# Interface changes in a minibinder against a DsrE/DsrF-like protein

The starting design was a 77-residue helical minibinder that laid its first helix against a DsrE/DsrF-like family protein from Thermodesulfobacteriales. No binder was made or tested; all structures and binding effects were computed.

Target sequence: MALKLLLHVPDAARYKVALNMGINFLKTRKEGETLTARVLVNAQGITVLLEDDSQADEKRKLFMELGGEIYFCENAMKAFDVPKEKVPAGCFTVPAGIRALVEWQEEGFRYVRA

Starting sequence: MNSSERDERYEEIMKEFFVEALGAHGMKYTEERWELAKQDPEVRKAYEKFRRTGSMEAFYELMAAMDRFVKRLKAAQ

Predicted complex (target, then binder):
């Protein structure tokens, strides 16, 4: 059985909650299951990359350790002057976050707005 | 979700389209530009259709309207 979760973070205040949701989801993995979890950060949510938040950093690292993936929207980064160097190691970017949201749902990801 | 909360959610989605369009055209986000986007006749028409229907057709129409608005904004700078 394969479950694919897409957590959408368009608001910086929801970033840590989204990471917690992803962590909780991945911890439910049962024997023989494949769980995939993607966090997509876009819009004003991109400003999390400019914040100094040790709790968010800890949750990000745990989510990634559990196999979670985090994607940051490049168009949002451009709109808010966020340089690519601010993207944490092991995280990804996508050129257009809104397109990724659509494409991943076509691939079977279940959308949850954090 | 009451109607005020639903309106806030739809407005958040409209801002997401705006930020996407700004980035695609190399323009920066400002609150002034956001207020102008909300008052644009094409954007408002598409927004009201999306708010009323919630359809994917309206979703893409709003996205396209916002892109056209940002192009006009860029051309006027």
């Amino acid at each position: 059985m394969a479950l694919k979760l897409l957590l959408h973070v368009p608001d910086a205040a929801r970033y840590k909650v989204a990471l917690n949701m992803g962590i909780n989801f991945l911890k439910t993995r049962k024997e023989g299951e494949t769980l995939t979890a993607r966090v997509l950060v876009n819009a004003q949510g991109i400003t999390v990359l400019l914040e100094d938040d040790s709790q968010a950093d800890e949750k990000r690292k745990l989510f990634m350790e559990l196999g979670g993936e985090i994607y940051f929207c490049e168009n949002a980064m451009k709109a808010f002057d966020v340089p690519k160097e601010k993207v944490p190691a092991g995280c990804f970017t996508v050129p257009a976050g809104i397109r990724a949201l659509v494409e991943w749902q076509e691939e079977g990801f279940r959308y949850v707005r954090a | 979700m009451n109607s005020s909360e639903r309106d806030e959610r739809y407005e958040e989605i409209m801002k997401e389209f705006f930020v996407e369009a700004l980035g695609a055209h190399g323009m920066k986000y400002t609150e002034e530009r956001w207020e102008l986007a909300k008052q644009d006749p094409e954007v408002r028409k598409a927004y009201e259709k999306f708010r009323r229907t919630g359809s994917m057709e309206a979703f893409y129409e709003l996205m396209a309207a916002m892109d056209r608005f940002v192009k006009r904004l860029k051309a006027a700078q």

From binder helix 1, E12 and E16 formed salt bridges with target R113, V19 rested against target A43, A76 and F80, and E20 reached target N75 and the backbone around I98. The following binder loop ran along target K78 to D81, and helix 4 covered target I98. Each round changed the reference, meaning the best design so far, which was initially the starting design.

## 1. R9I

R9I was predicted to weaken affinity for the target. Binder R9, in helix 1, had lain against target R113 despite their like charges. Isoleucine removed the repulsion but made no lasting contact, and binder K15 lost its hydrogen bond to target Q44.

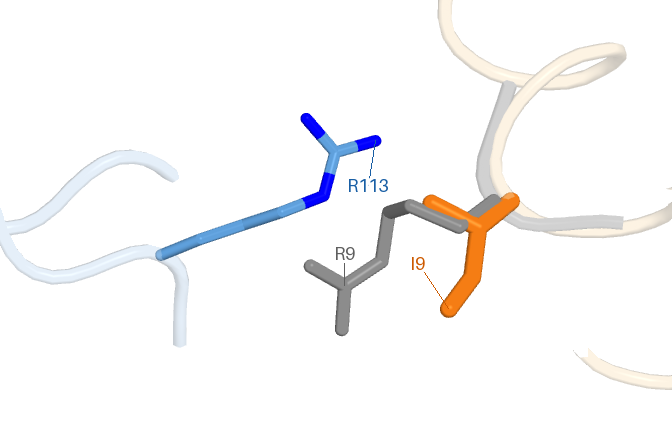
R9I beside target R113, with the old side chain in gray, the new one in orange and the target residue in blue. Throughout, dashed lines are the polar contacts of just the one model drawn; a bond that most other predictions lack is treated as absent in the text.

## 2. R9Y

The R9Y variant was modelled as binding less strongly than the reference. Tyrosine kept the contact with target R113, while binder E20 lost its close fit against target N75. Removing the charge at position 9 was apparently not enough.

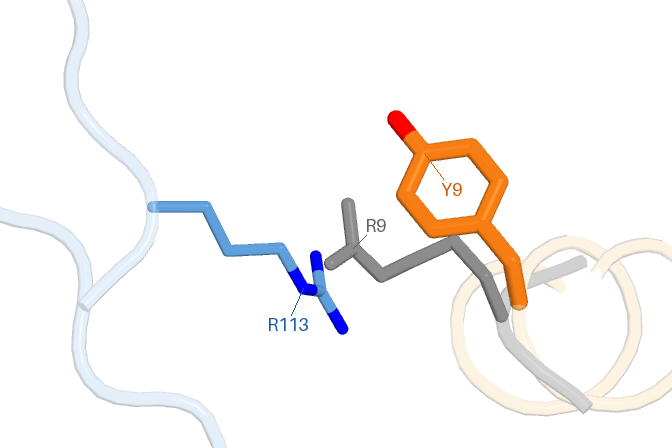
R9Y beside target R113.

## 3. F17I+R44Q

With F17I+R44Q, computed affinity diminished versus the reference. Isoleucine in helix 1 gave up the phenylalanine's contact with target I98, while position 44, in helix 3, stayed outside the interface. Binder E16 traded its salt bridge for hydrogen bonds to target H8 and N42, and binder K15 and E20 loosened from target Q44 and N75, respectively. Neither change was isolated.

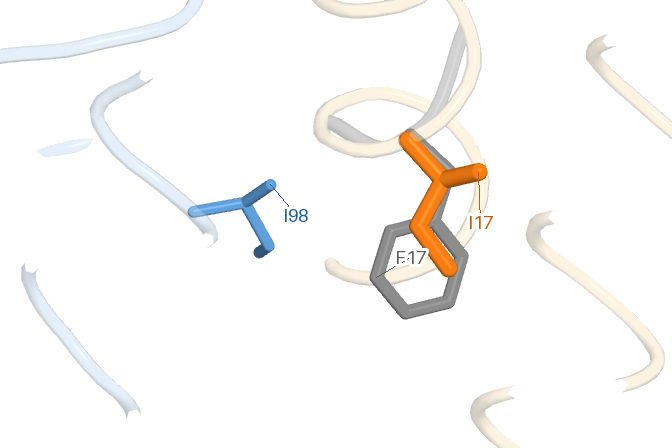
F17I beside target I98.

## 4. Y29P

The Y29P variant was predicted to perform far worse than the reference. Loop residue Y29 had leaned on target A79 and F80 and shared a backbone hydrogen bond with A79. The variant could not be placed reliably, plausibly because proline lacks both an aromatic ring and a backbone NH.

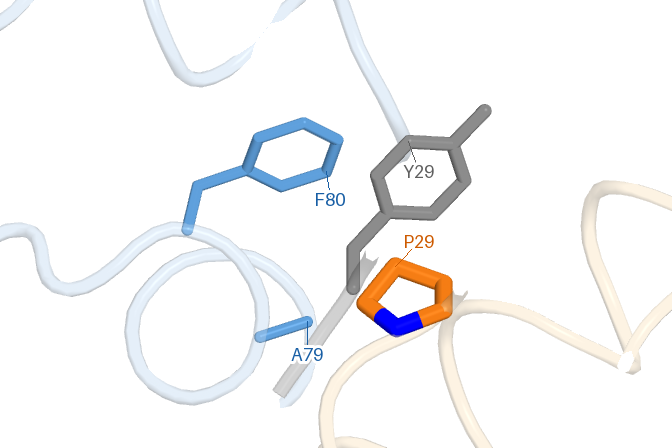
Y29P with target A79 and F80.

## 5. E20S

E20S, in helix 1, strongly disfavored modelled binding. The glutamate had hydrogen-bonded to target N75 and the backbone of G97 and I98, where the start of a helix suits a negative charge. Serine was probably too short to substitute, and no dependable binding arrangement emerged.

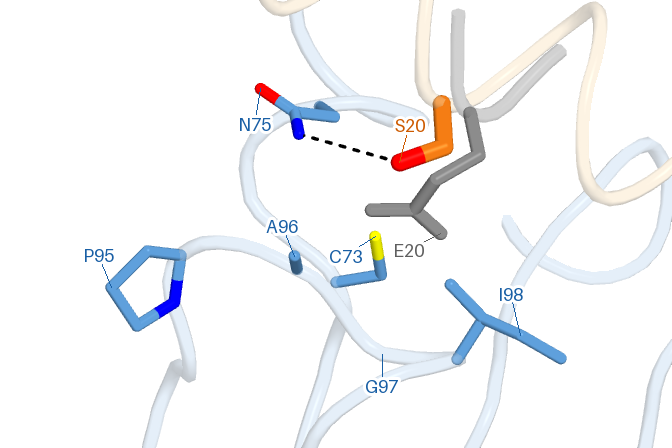
E20S with target N75, A96, G97 and I98.

## 6. A24F

A24F was expected to weaken binding. This helix 1 position kept its backbone hydrogen bond to target N75, but the ring added no contact. Binder E20 and M63 lost their packing against target N75 and I98, respectively, suggesting that the bulk disturbed the fit.

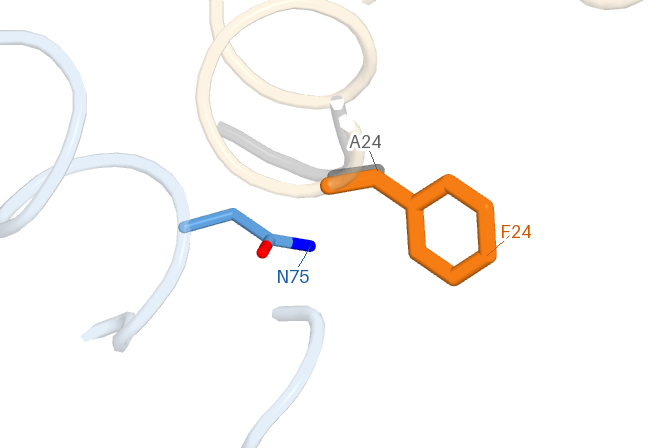
A24F beside target N75.

## 7. R9Y+E31P+M63E

R9Y+E31P+M63E greatly weakened predicted affinity, and the binder's placement became uncertain. Binder E31, in helix 2, had only grazed target Q44, whereas M63, in helix 4, had covered target I98. A charge beside that hydrophobic residue was a plausible cause, although M63E was not tried alone.

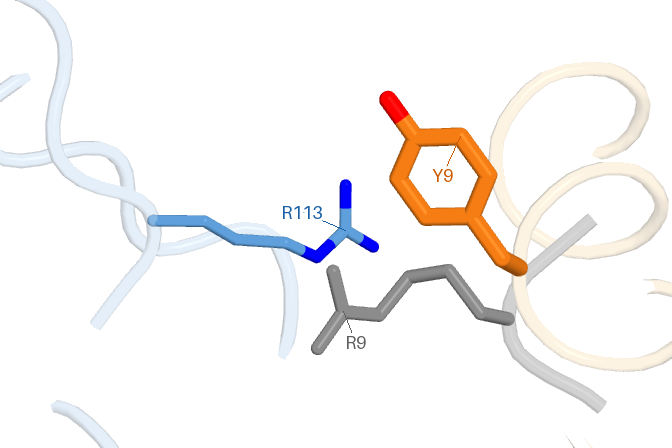
R9Y with target R113.

## 8. R9N+G23A+F59N

The R9N+G23A+F59N variant was computed to bind much less strongly, and no reliable complex was obtained. F59N put a polar group where helix 4 had met target I98. G23A added a methyl where helix 1 skimmed target N75, K78 and A79, and R9N shortened the side chain facing target R113. Any of these could have contributed.

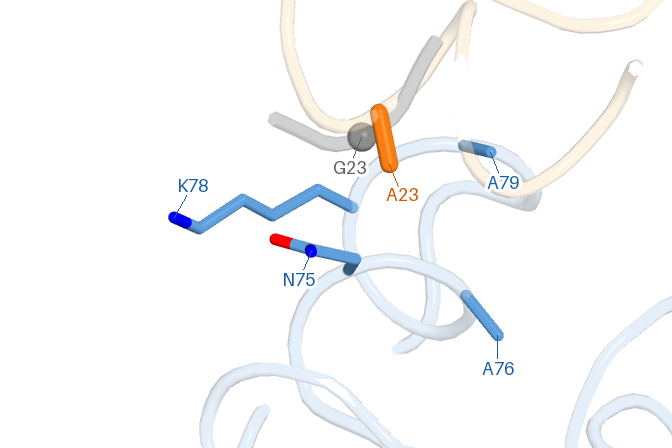
G23A with target N75, A76, K78 and A79.

## 9. R9Y+E12Q+E31P

With R9Y+E12Q+E31P, predicted affinity improved, and this variant replaced the starting design as the reference. Binder Y9 lay against target R113, Q12 exchanged the glutamate's salt bridge for a hydrogen bond to the backbone of target P10, and P31 made no lasting contact. Since R9Y alone had been unfavorable, the gain seemed to require E12Q, E31P or both. The result also strengthened the suspicion of M63E in round 7.

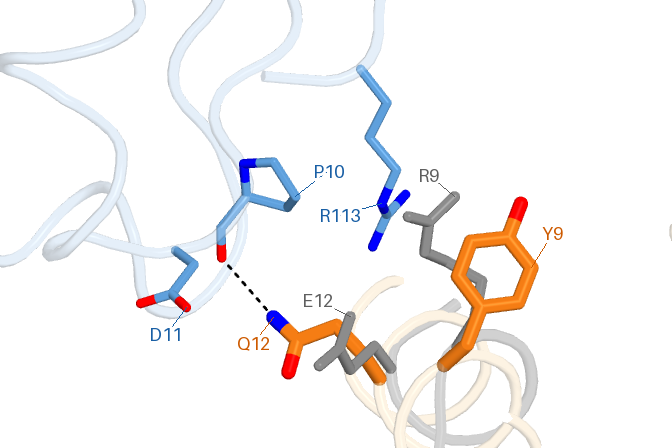
E12Q and R9Y with target P10, D11 and R113.

## 10. Q12Y+M27W+K28I

The Q12Y+M27W+K28I variant performed far worse than the reference in the predictions. Binder Y12 touched target P10 without the hydrogen bond. In the loop, W27 stayed as peripheral as the methionine, and K28I removed a salt bridge to target D81. Binder K15, E20 and Y29 also lost contacts, so the damage may have had several sources.

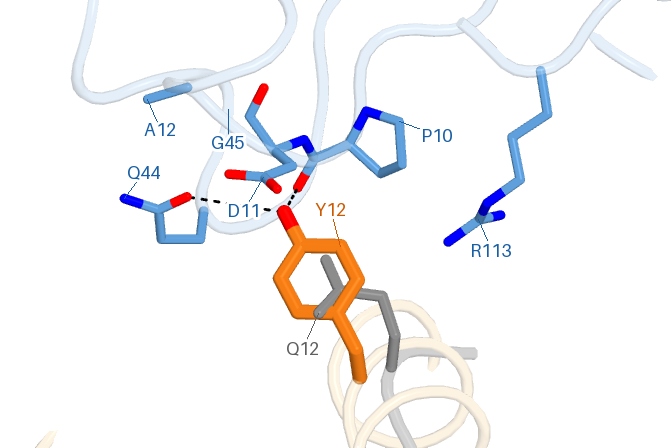
Q12Y with target P10, D11, Q44 and R113.

## 11. E16Q

E16Q, in helix 1, strongly disfavored computed binding. Glutamine stayed against target P10 and hydrogen-bonded to N42, but lost the A43 contact and the R113 salt bridge. Contacts gained by binder Q12 and E20 did not compensate. With position 12 already neutral, target R113 had probably depended on E16 as its acidic partner.

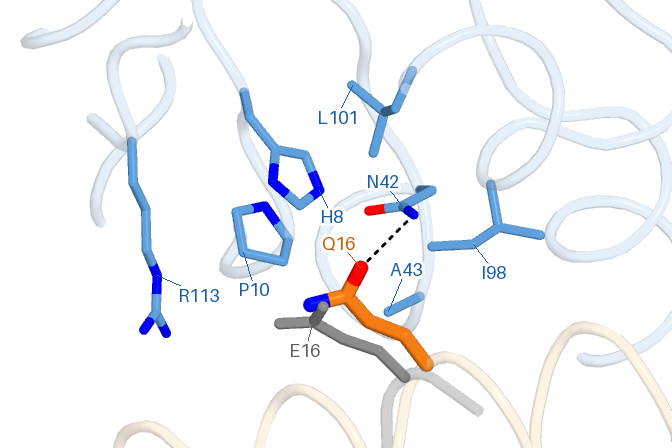
E16Q with target P10, N42, A43 and R113.

## 12. Y9R+M27L

Y9R+M27L was expected to weaken binding. The restored arginine did not maintain the tyrosine's contact with target R113, while leucine, like methionine, merely brushed target K78 and A79. The contacts pointed toward position 9, although the changes were not separated.

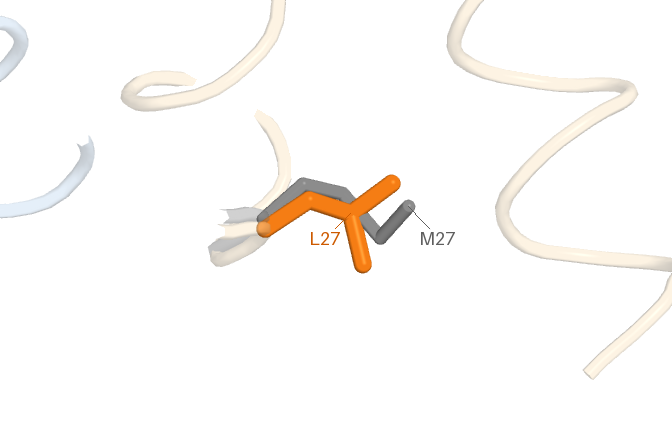
M27L, with no target residue near enough to be drawn.

## 13. K15F

K15F improved predicted affinity for the target and was carried forward. This helix 1 position gave up a hydrogen bond to target Q44 and instead set a ring against target F80. Extending the hydrophobic cluster around F80, which included binder V19 and Y29, probably outweighed the lost polar bond.

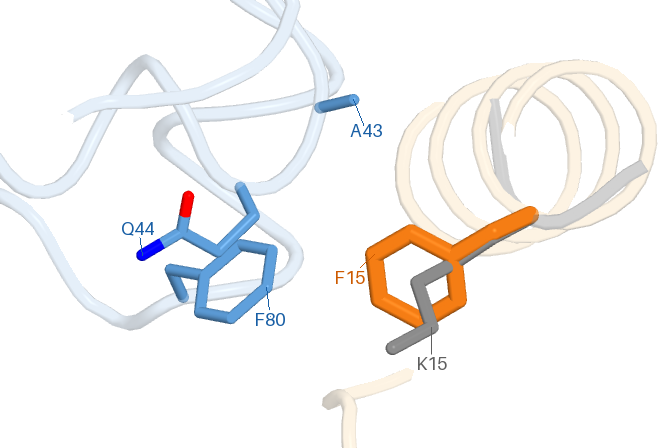
K15F with target A43, Q44 and F80.

## 14. K28E

The K28E variant was modelled as binding far less strongly. The loop side chain still touched target D81, but a salt bridge had become a pairing of negative charges. Repulsion was the likely penalty, on top of the lost attraction also seen in round 10.

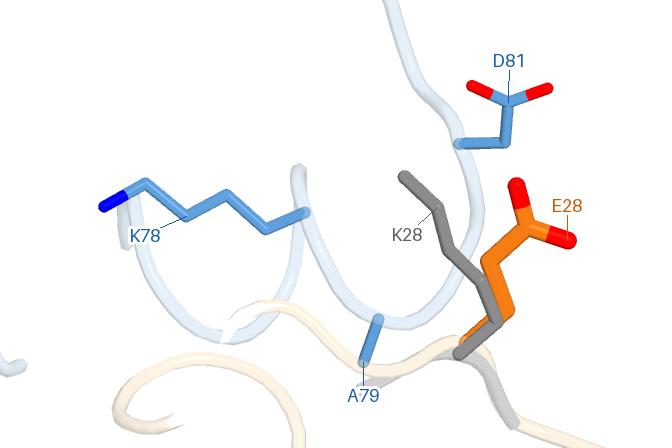
K28E with target K78, A79 and D81.

## 15. E11R+F17I

With E11R+F17I, computed affinity improved over the reference, and both helix 1 changes were kept. Position 11 made no lasting target contact before or after. Binder F17 by now only grazed target I98, as did I17, so the contacts did not explain the gain. F17I had been part of an unfavorable pair in round 3, with a different partner and background.

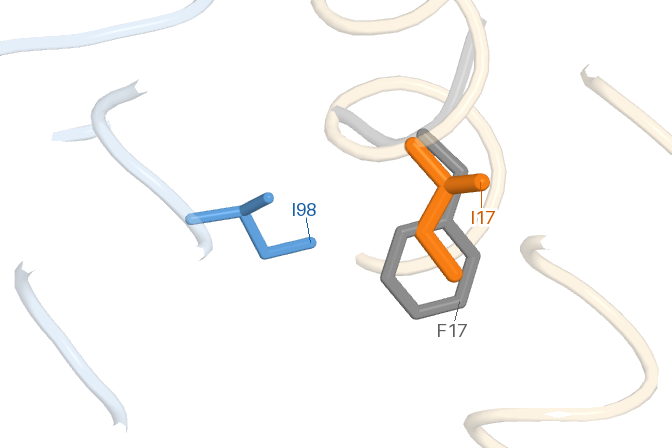
F17I with target I98.

## 16. V19L

The V19L variant was predicted to perform far worse than the reference. Valine, in helix 1, had nestled among target A43, A76 and F80, whereas the leucine variant could not be positioned with confidence. The site probably had no room for a longer, differently branched side chain.

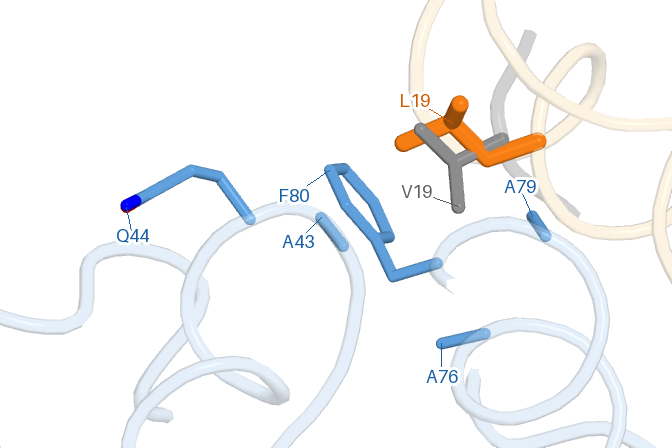
V19L with target A43, A76 and F80.

## The final design and what the target favored

The best design came from round 15. It carried R9Y+E11R+E12Q+K15F+F17I+E31P and was predicted to bind far better than the start, with a confidently modelled interface.

Final sequence: MNSSERDEYYRQIMFEIFVEALGAHGMKYTPERWELAKQDPEVRKAYEKFRRTGSMEAFYELMAAMDRFVKRLKAAQ

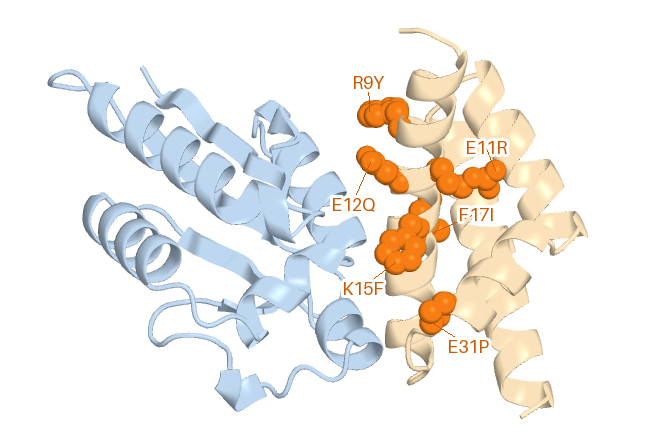
The final complex, with the target in pale blue, the binder in pale orange and side chains that differ from the start as orange spheres.

The predictions favored a binder with charged anchors: E16 facing target R113, E20 reaching target N75 and the G97 and I98 backbone, and a positive K28 facing target D81. Around target F80 they favored a compact V19 flanked by aromatic F15 and Y29. Hydrophobic F59 and M63 covered target I98, although neither was varied alone, and the backbones of a small A24 and of Y29 bonded to target N75 and A79, respectively.

The predictions disfavored neutralizing or reversing the anchors, enlarging binder positions 19 or 24, placing proline at 29 and, less certainly, putting polar residues at 59 or 63. Changes at binder positions 9, 11, 12, 17 and 31 were favored only in combinations. The one predicted gain traced to a single change came from adding an aromatic ring beside target F80.